# Designing a minibinder for ribosomal protein bS6

How can a small protein grip a surface where greasy side chains lie among charged ones? Covering nonpolar groups is favorable, but burying a charge without a partner is costly. That is the problem posed by the strands and loops of small ribosomal subunit protein bS6 from Herpetosiphonaceae.

Target sequence: MFHVGENIVRAYEMMTVLRPDLGGEEELNTTIETIQGYIKAQGGEVASTEQGAPWGRRKLAYPIDDYTEGFYFLTHFTLNADRVTEVERHLKLAPQILRYLLIRDETKR

Starting binder, 68 residues: QEEREEAAILALLDDDEELVENDGSPEELLGDLENMLKEIRRSEGGYESPAYRVILRWFLVIRRSEEQ

This is the structural model for those sequences.
């Protein structure tokens, strides 16, 4: 079967910073699962999510919306490069997310 | 050693960089990342930890885009 173009699956790293007032571990876990779902719904695959040191609850260098702390976690995943925008569109709309960085990982890490 | 790793990262940043920011200024992002790097150097086995490398790469990506 021939294709119209080449799907380029790339490895990505994403740091996500969540609000510190999410009501508990269940809301945190739900948000993490939702983010993983955004990736999986676009055909991506989540390799890992890291919440241990140095991630987790941390102070912000500058307040965001009057928050001085946030929950940091790192997600490693693979995704077709042209689907990344759809993932970030969902991230932009999530009120639980204070900040995210999404960057290509050349080493699959 | 660290400088060589930094140069290698910078060489790989020319293409396919997909940086997404939520609302922070580059200075705010760099501040957060720098604080993390300092802590990792002291408490996570230094700059050899996988997390250090990831955060250093992010720092360099943002700094490079700010210089443009």
């Amino acid at each position: 079967m021939f294709h119209v173009g080449e799907n380029i699956v790339r490895a990505y790293e994403m740091m996500t910073v969540l609000r510190p007032d999410l009501g508990g571990e269940e809301e945190l876990n739900t948000t993490i699962e939702t983010i993983q779902g955004y990736i999986k719904a676009q055909g991506g695959e989540v390799a890992s999510t890291e919440q241990g040191a140095p991630w987790g609850r941390r102070k912000l260098a500058y307040p965001i919306d009057d928050y001085t702390e946030g929950f940091y976690f790192l997600t490693h995943f693979t995704l077709n490069a042209d689907r990344v925008t759809e993932v970030e569109r969902h991230l932009k709309l999530a009120p639980q997310i204070l900040r995210y960085l999404l960057i290509r990982d050349e080493t699959k890490r | 050693q660290e400088e060589r790793e930094e140069a290698a990262i910078l060489a790989l940043l020319d293409d396919d960089e997909e940086l997404v920011e939520n609302d922070g200024s580059p200075e705010e992002l760099l501040g957060d990342l720098e604080n993390m790097l300092k802590e990792i150097r002291r408490s996570e086995g230094g700059y050899e930890s996988p997390a250090y490398r990831v955060i250093l790469r992010w720092f360099l990506v943002i700094r490079r885009s700010e210089e443009q």

All structures and binding outcomes here are predictions from modelled interfaces, not measurements. Each variant is compared with the baseline, the best design so far. Changes are always in the binder.

## E to V at position 21, E to Y at position 28

E21 grazes target Y100 and L101, while E28 contacts target Y62 and pairs with R99. What does removing both charges do?

Prediction: Computed binding goes up, and this becomes the baseline. V21 packs against target E88, Y100 and L102 and makes a backbone hydrogen bond with L102; Y28 only brushes Y62. Better strand pairing may outweigh the lost salt bridge.

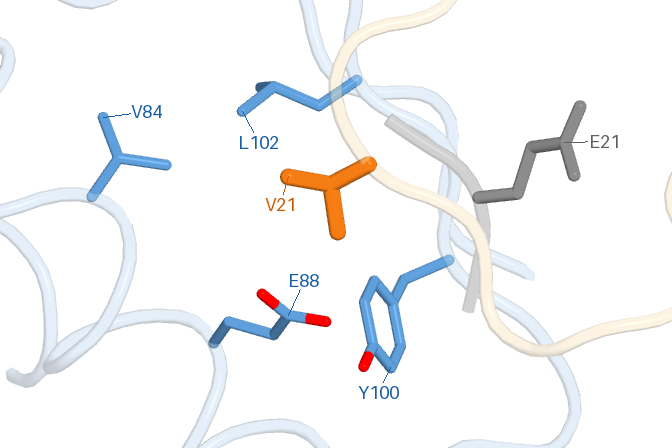
E to V at position 21 near target E88, Y100 and L102, old binder overlaid on the new pose, with the old side chain gray, the new orange and target residues blue. Each close-up shows one of several predicted models, with close polar atoms joined by dashes; some don't hold up in repeat predictions, and the text doesn't count them.

## E to T at position 17, V to I at position 20

E17 skims target R104; V20 contacts target L102 and I103, bonding to L102 through the backbone. How do these replacements fare?

Prediction: The variant is expected to be a stronger binder, and both changes stay. I20 keeps only the backbone bond and T17 makes little contact, so the contacts leave the gain unexplained.

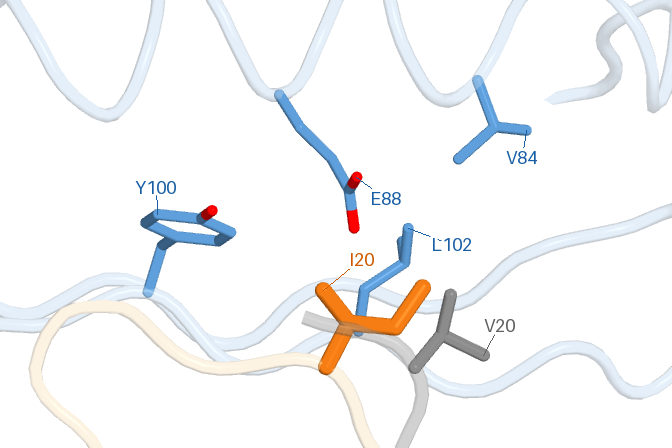
V to I at position 20 near target Y100 and L102, with the old binder overlaid.

## L to V at position 19, P to A at position 26

L19 and P26 both rest against target L101. Will smaller residues serve?

Prediction: Computed binding goes down. V19 reaches target L101 and I103, but A26 has no lasting contact. Losing the proline's packing may contribute.

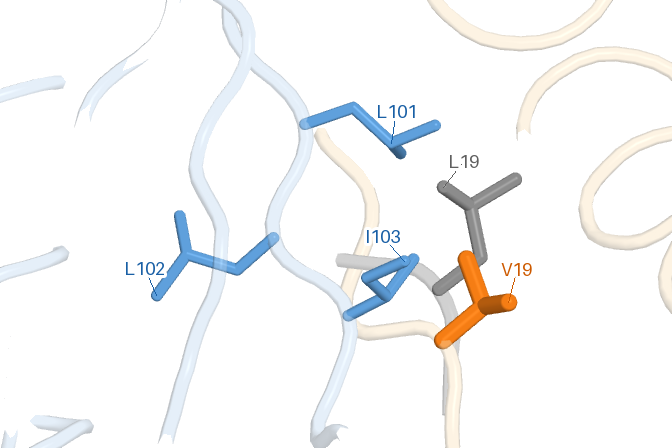
L to V at position 19 beside target L101, L102 and I103.

## L to V at position 19, G to D at position 24, G to I at position 31

L19 contacts target L101, G24 has no steady partner, and G31 grazes target A61. What follows from these three changes?

Prediction: A weaker binder is expected. V19 shifts to target I103, D24 finds no partner, and I31 meets A61 and Y62. Binder D32 loses its contacts with target L60 and Y72, perhaps crowded by I31.

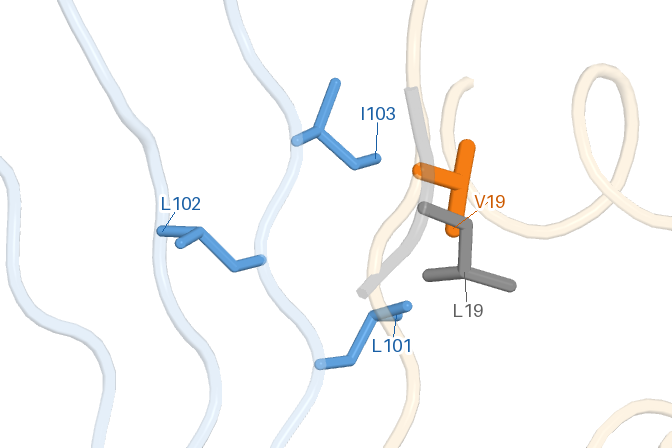
L to V at position 19 with target L101, L102 and I103.

## L to M at position 13, V to I at position 21

L13 makes no steady target contact, and V21 only brushes target Y100 and L101 in this baseline. Does extra reach matter?

Prediction: Computed binding is about the same, so the baseline stands. M13 stays uninvolved, while I21 contacts target V84, E88, Y100 and L102 and bonds to the L102 backbone, without evident benefit.

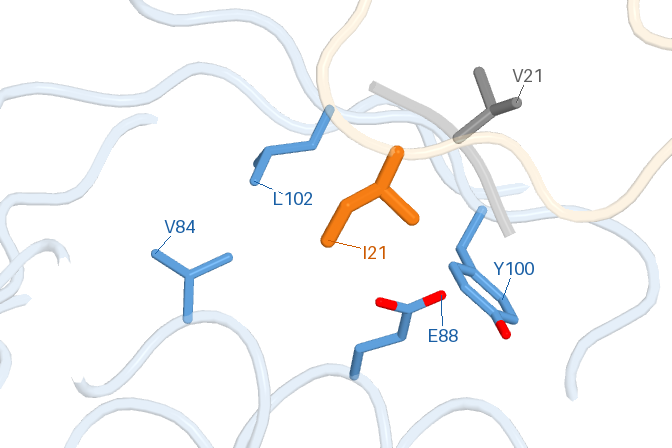
I replacing V at position 21 near target V84, E88, Y100 and L102, old binder overlaid.

## Y to F at position 28, L to A at position 33

Y28 lies against target Y62, and L33 against target M15. What happens when both are trimmed?

Prediction: Computed binding falls. F28 keeps Y62 and adds target R99, but A33 no longer reaches M15. That lost nonpolar contact is a plausible cause.

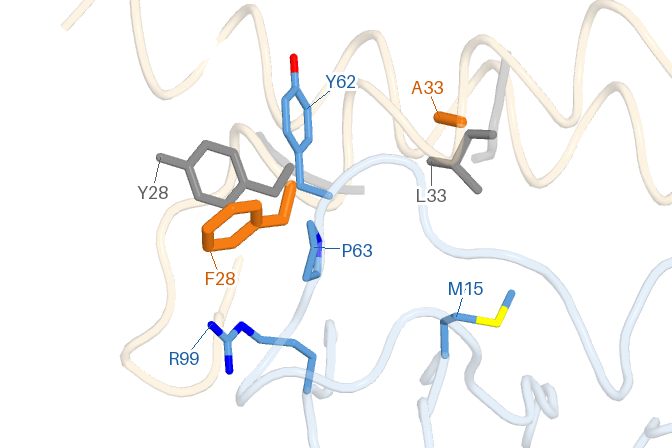
Y to F at position 28 and L to A at position 33, with target M15, Y62 and R99.

## L to S at position 33, E to K at position 39

L33 covers target M15, and E39 forms a salt bridge with target R58. How do a polar residue and a reversed charge fare?

Prediction: A far weaker binder is expected, with no reliable placement on the target. Serine probably covers M15 poorly, and lysine may repel R58.

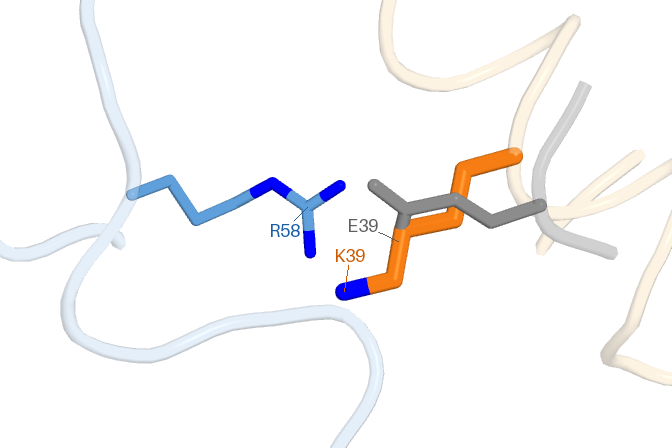
E to K at position 39 beside target R58.

## V to M at position 21, S to Q at position 25

V21 lightly touches target Y100 and L101, as S25 does R99. What do longer side chains bring?

Prediction: Computed binding holds level, and neither change is kept. M21 makes much the same contacts as isoleucine did, while Q25 has no steady partner. Position 21 seems tolerant of several nonpolar residues.

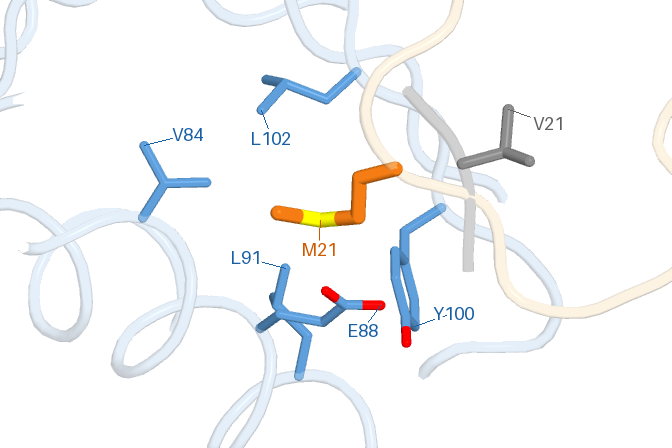
V to M at position 21 near target V84, E88, Y100 and L102, old binder overlaid.

## N to Q at position 35, E to Q at position 39

N35 grazes target R58, which pairs with E39. Can glutamine stand in for both?

Prediction: This is expected to be a weaker binder. Q35 remains peripheral, and Q39 replaces the salt bridge with a hydrogen bond. Together with the lysine variant, this suggests R58 favors a negative partner.

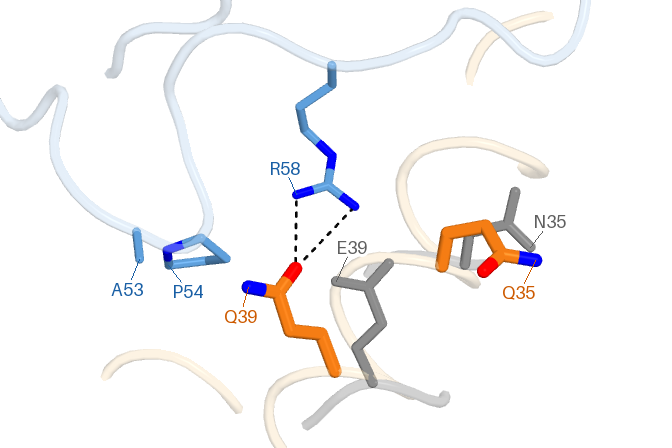
N to Q at position 35 and E to Q at position 39, near target P54 and R58.

## N to D at position 22, R to I at position 63, E to L at position 66

N22 brushes target Y100; R63 and E66 have no steady target contacts. What does redistributing charge do?

Prediction: Computed binding rises, and all three changes carry forward. D22 forms a salt bridge with target R99 and hydrogen bonds to the Y100 backbone, while the backbones of binder G24 and S25 also engage R99. I63 and L66 remain uninvolved, making D22 the likeliest contributor, though it is not tested alone.

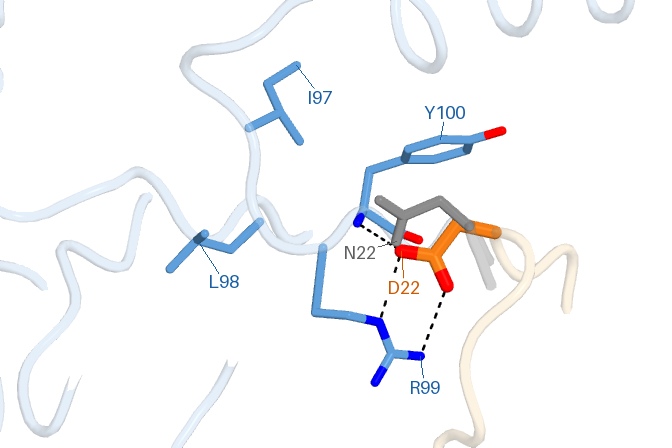
N to D at position 22 beside target R99 and Y100.

## I to F at position 40, I to L at position 55

Both isoleucines contact target P54, and I55 also meets W55. Do other nonpolar shapes fit?

Prediction: Computed binding drops. F40 adds target A53 and L55 keeps the old partners, but binder D22 loses its salt bridge with target R99. Reshaping this patch may disturb the fit elsewhere.

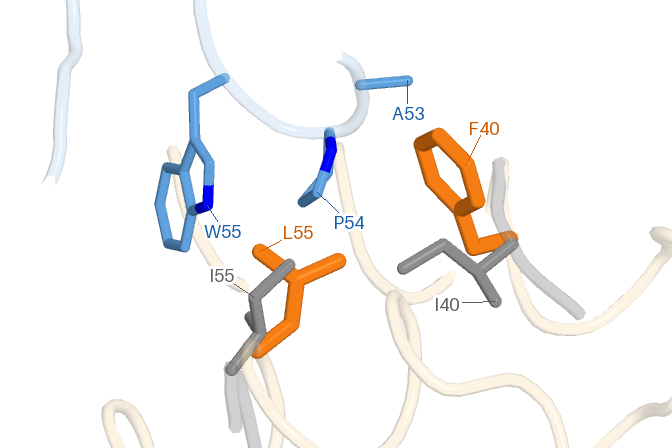
I to F at position 40 and I to L at position 55, with target A53, P54 and W55.

## D to S at position 22, D to Y at position 32, R to A at position 57

D22 engages target R99 and Y100, D32 hydrogen bonds to target Y72 and the A61 backbone, and R57 pairs with target E13. What if all three become neutral?

Prediction: A much weaker binder is expected, and no dependable pose emerges. Removing several polar anchors probably explains this, but their shares cannot be separated.

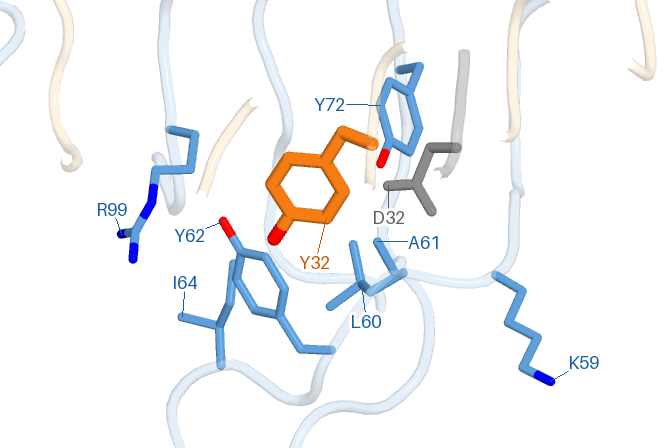
D to Y at position 32 near target L60, A61 and Y72.

## V to I at position 61, S to Y at position 65

V61 rests on target I103; S65 has no lasting target contact. What does added bulk do?

Prediction: The variant is expected to be a stronger binder and becomes the baseline. I61 still meets I103, Y65 finds no partner, and binder E18 and P26 gain packing against target R104 and L101, respectively. A snugger fit is possible, but the cause is unclear.

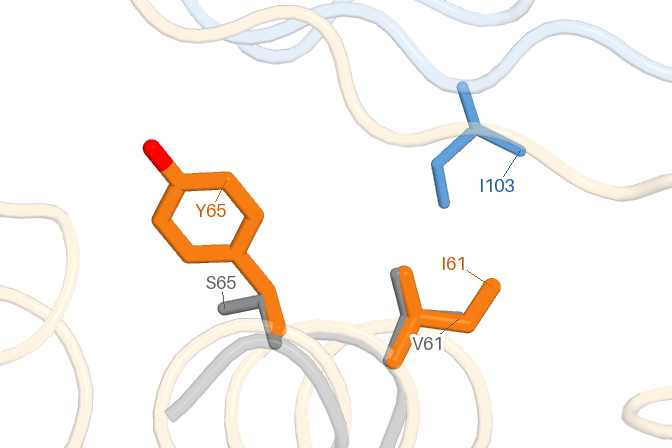
V to I at position 61 and S to Y at position 65, with target I103.

## E to F at position 18, I to L at position 61

E18 holds target R104 through packing, a backbone bond and a salt bridge; I61 contacts target I103. How do phenylalanine and leucine compare?

Prediction: Computed binding goes down sharply. Both keep their partners, but F18 cannot form the salt bridge, and binder D22 and D23 lose theirs with target R99 and K92. Lost charge pairing is a likely reason.

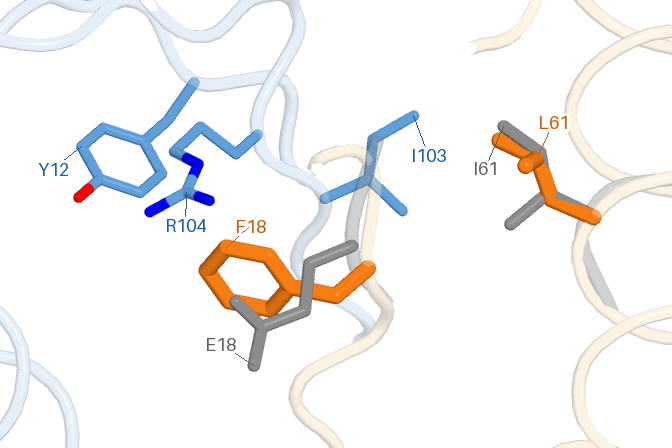
E to F at position 18 and I to L at position 61, near target I103 and R104.

## E to L at position 18, W to F at position 58

E18 pairs with target R104. W58 hydrogen bonds to target E13 and nestles among M14, M15, L74 and L101 to I103. Can purely nonpolar side chains substitute?

Prediction: A far weaker binder is expected. L18 loses R104, while F58 loses target L102 and the E13 hydrogen bond, which requires tryptophan's ring NH. Both losses may count.

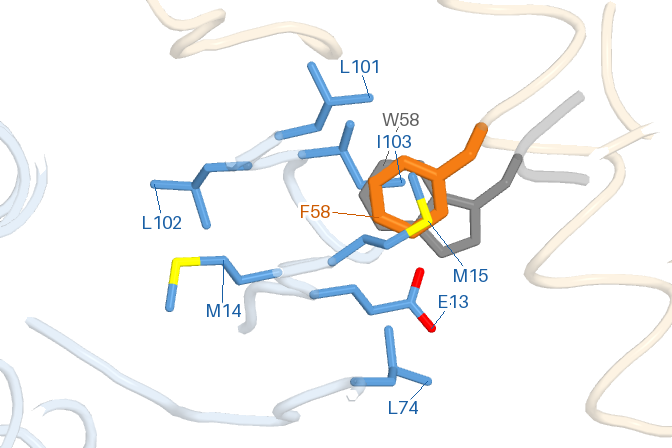
W to F at position 58 among target E13, M15, L74 and L101 to I103.

## N to M at position 35, I to F at position 62

N35 skims target R58, and I62 skims target L101. What do larger nonpolar residues offer?

Prediction: Computed binding falls steeply. M35 packs against target A61 and F62 against L101, so the contacts do not explain the decline.

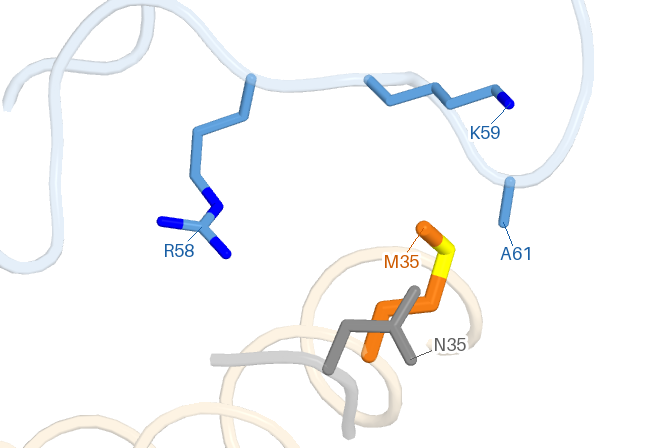
N to M at position 35 near target R58, K59 and A61.

## V to I at position 21, W to F at position 58

V21 now contacts target L101, and W58 sits in the nonpolar patch, bonded to target E13. How does this pairing fare?

Prediction: Computed binding goes down. I21 keeps L101, while F58 again loses L102 and the hydrogen bond. Since isoleucine at 21 appeared in an earlier neutral variant, losing tryptophan is the likelier cause.

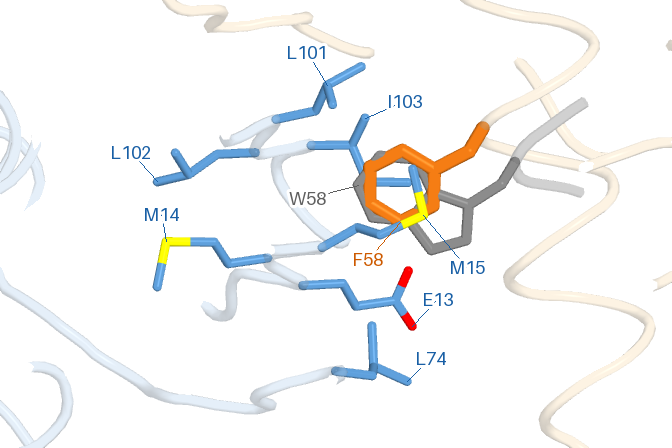
W to F at position 58 with target E13, M15, L74 and L102.

## The resulting design

The best design is the variant that introduces I61 and Y65, also carrying T17, I20, V21, D22, Y28, I63 and L66. It is expected to be a far stronger binder than the start, with a confidently modelled interface.

Final sequence: QEEREEAAILALLDDDTELIVDDGSPEYLLGDLENMLKEIRRSEGGYESPAYRVILRWFLIIIRYLEQ

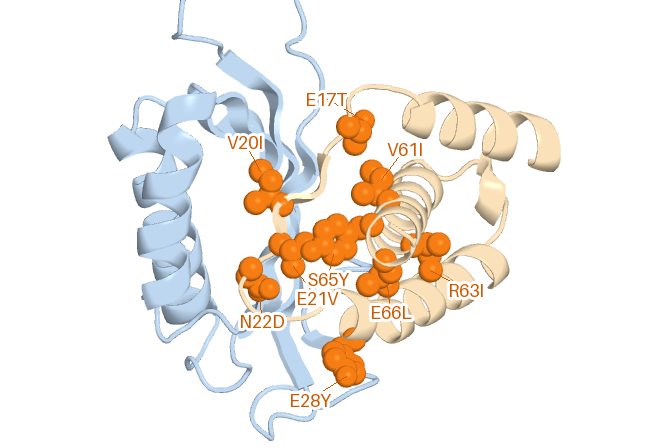
The final complex, target pale blue and binder pale orange, with side chains that differ from the start as orange spheres.

## What this target wants

The predictions favor a nonpolar center: binder W58 against target M15, L74 and L101 to I103, with its hydrogen bond to E13. Around it, binder L33 covers target M15, P26 meets L101, I61 meets I103, and I40 and I55 meet P54. A short binder strand pairs with the target backbone at L102 and R104, and position 21 accepts valine, isoleucine or methionine.

At the rim, they favor acidic binder residues facing target arginines: E18 with R104, D22 with R99 and E39 with R58. Binder D32 bonds to target A61 and Y72, and binder R57 pairs with target E13 and D105.

Because changes come in groups, these assignments are inferences. The predictions argue against neutralizing or reversing those paired charges, shrinking L33 or W58, and adding bulk at positions 31, 35, 40 or 62 merely to gain contact.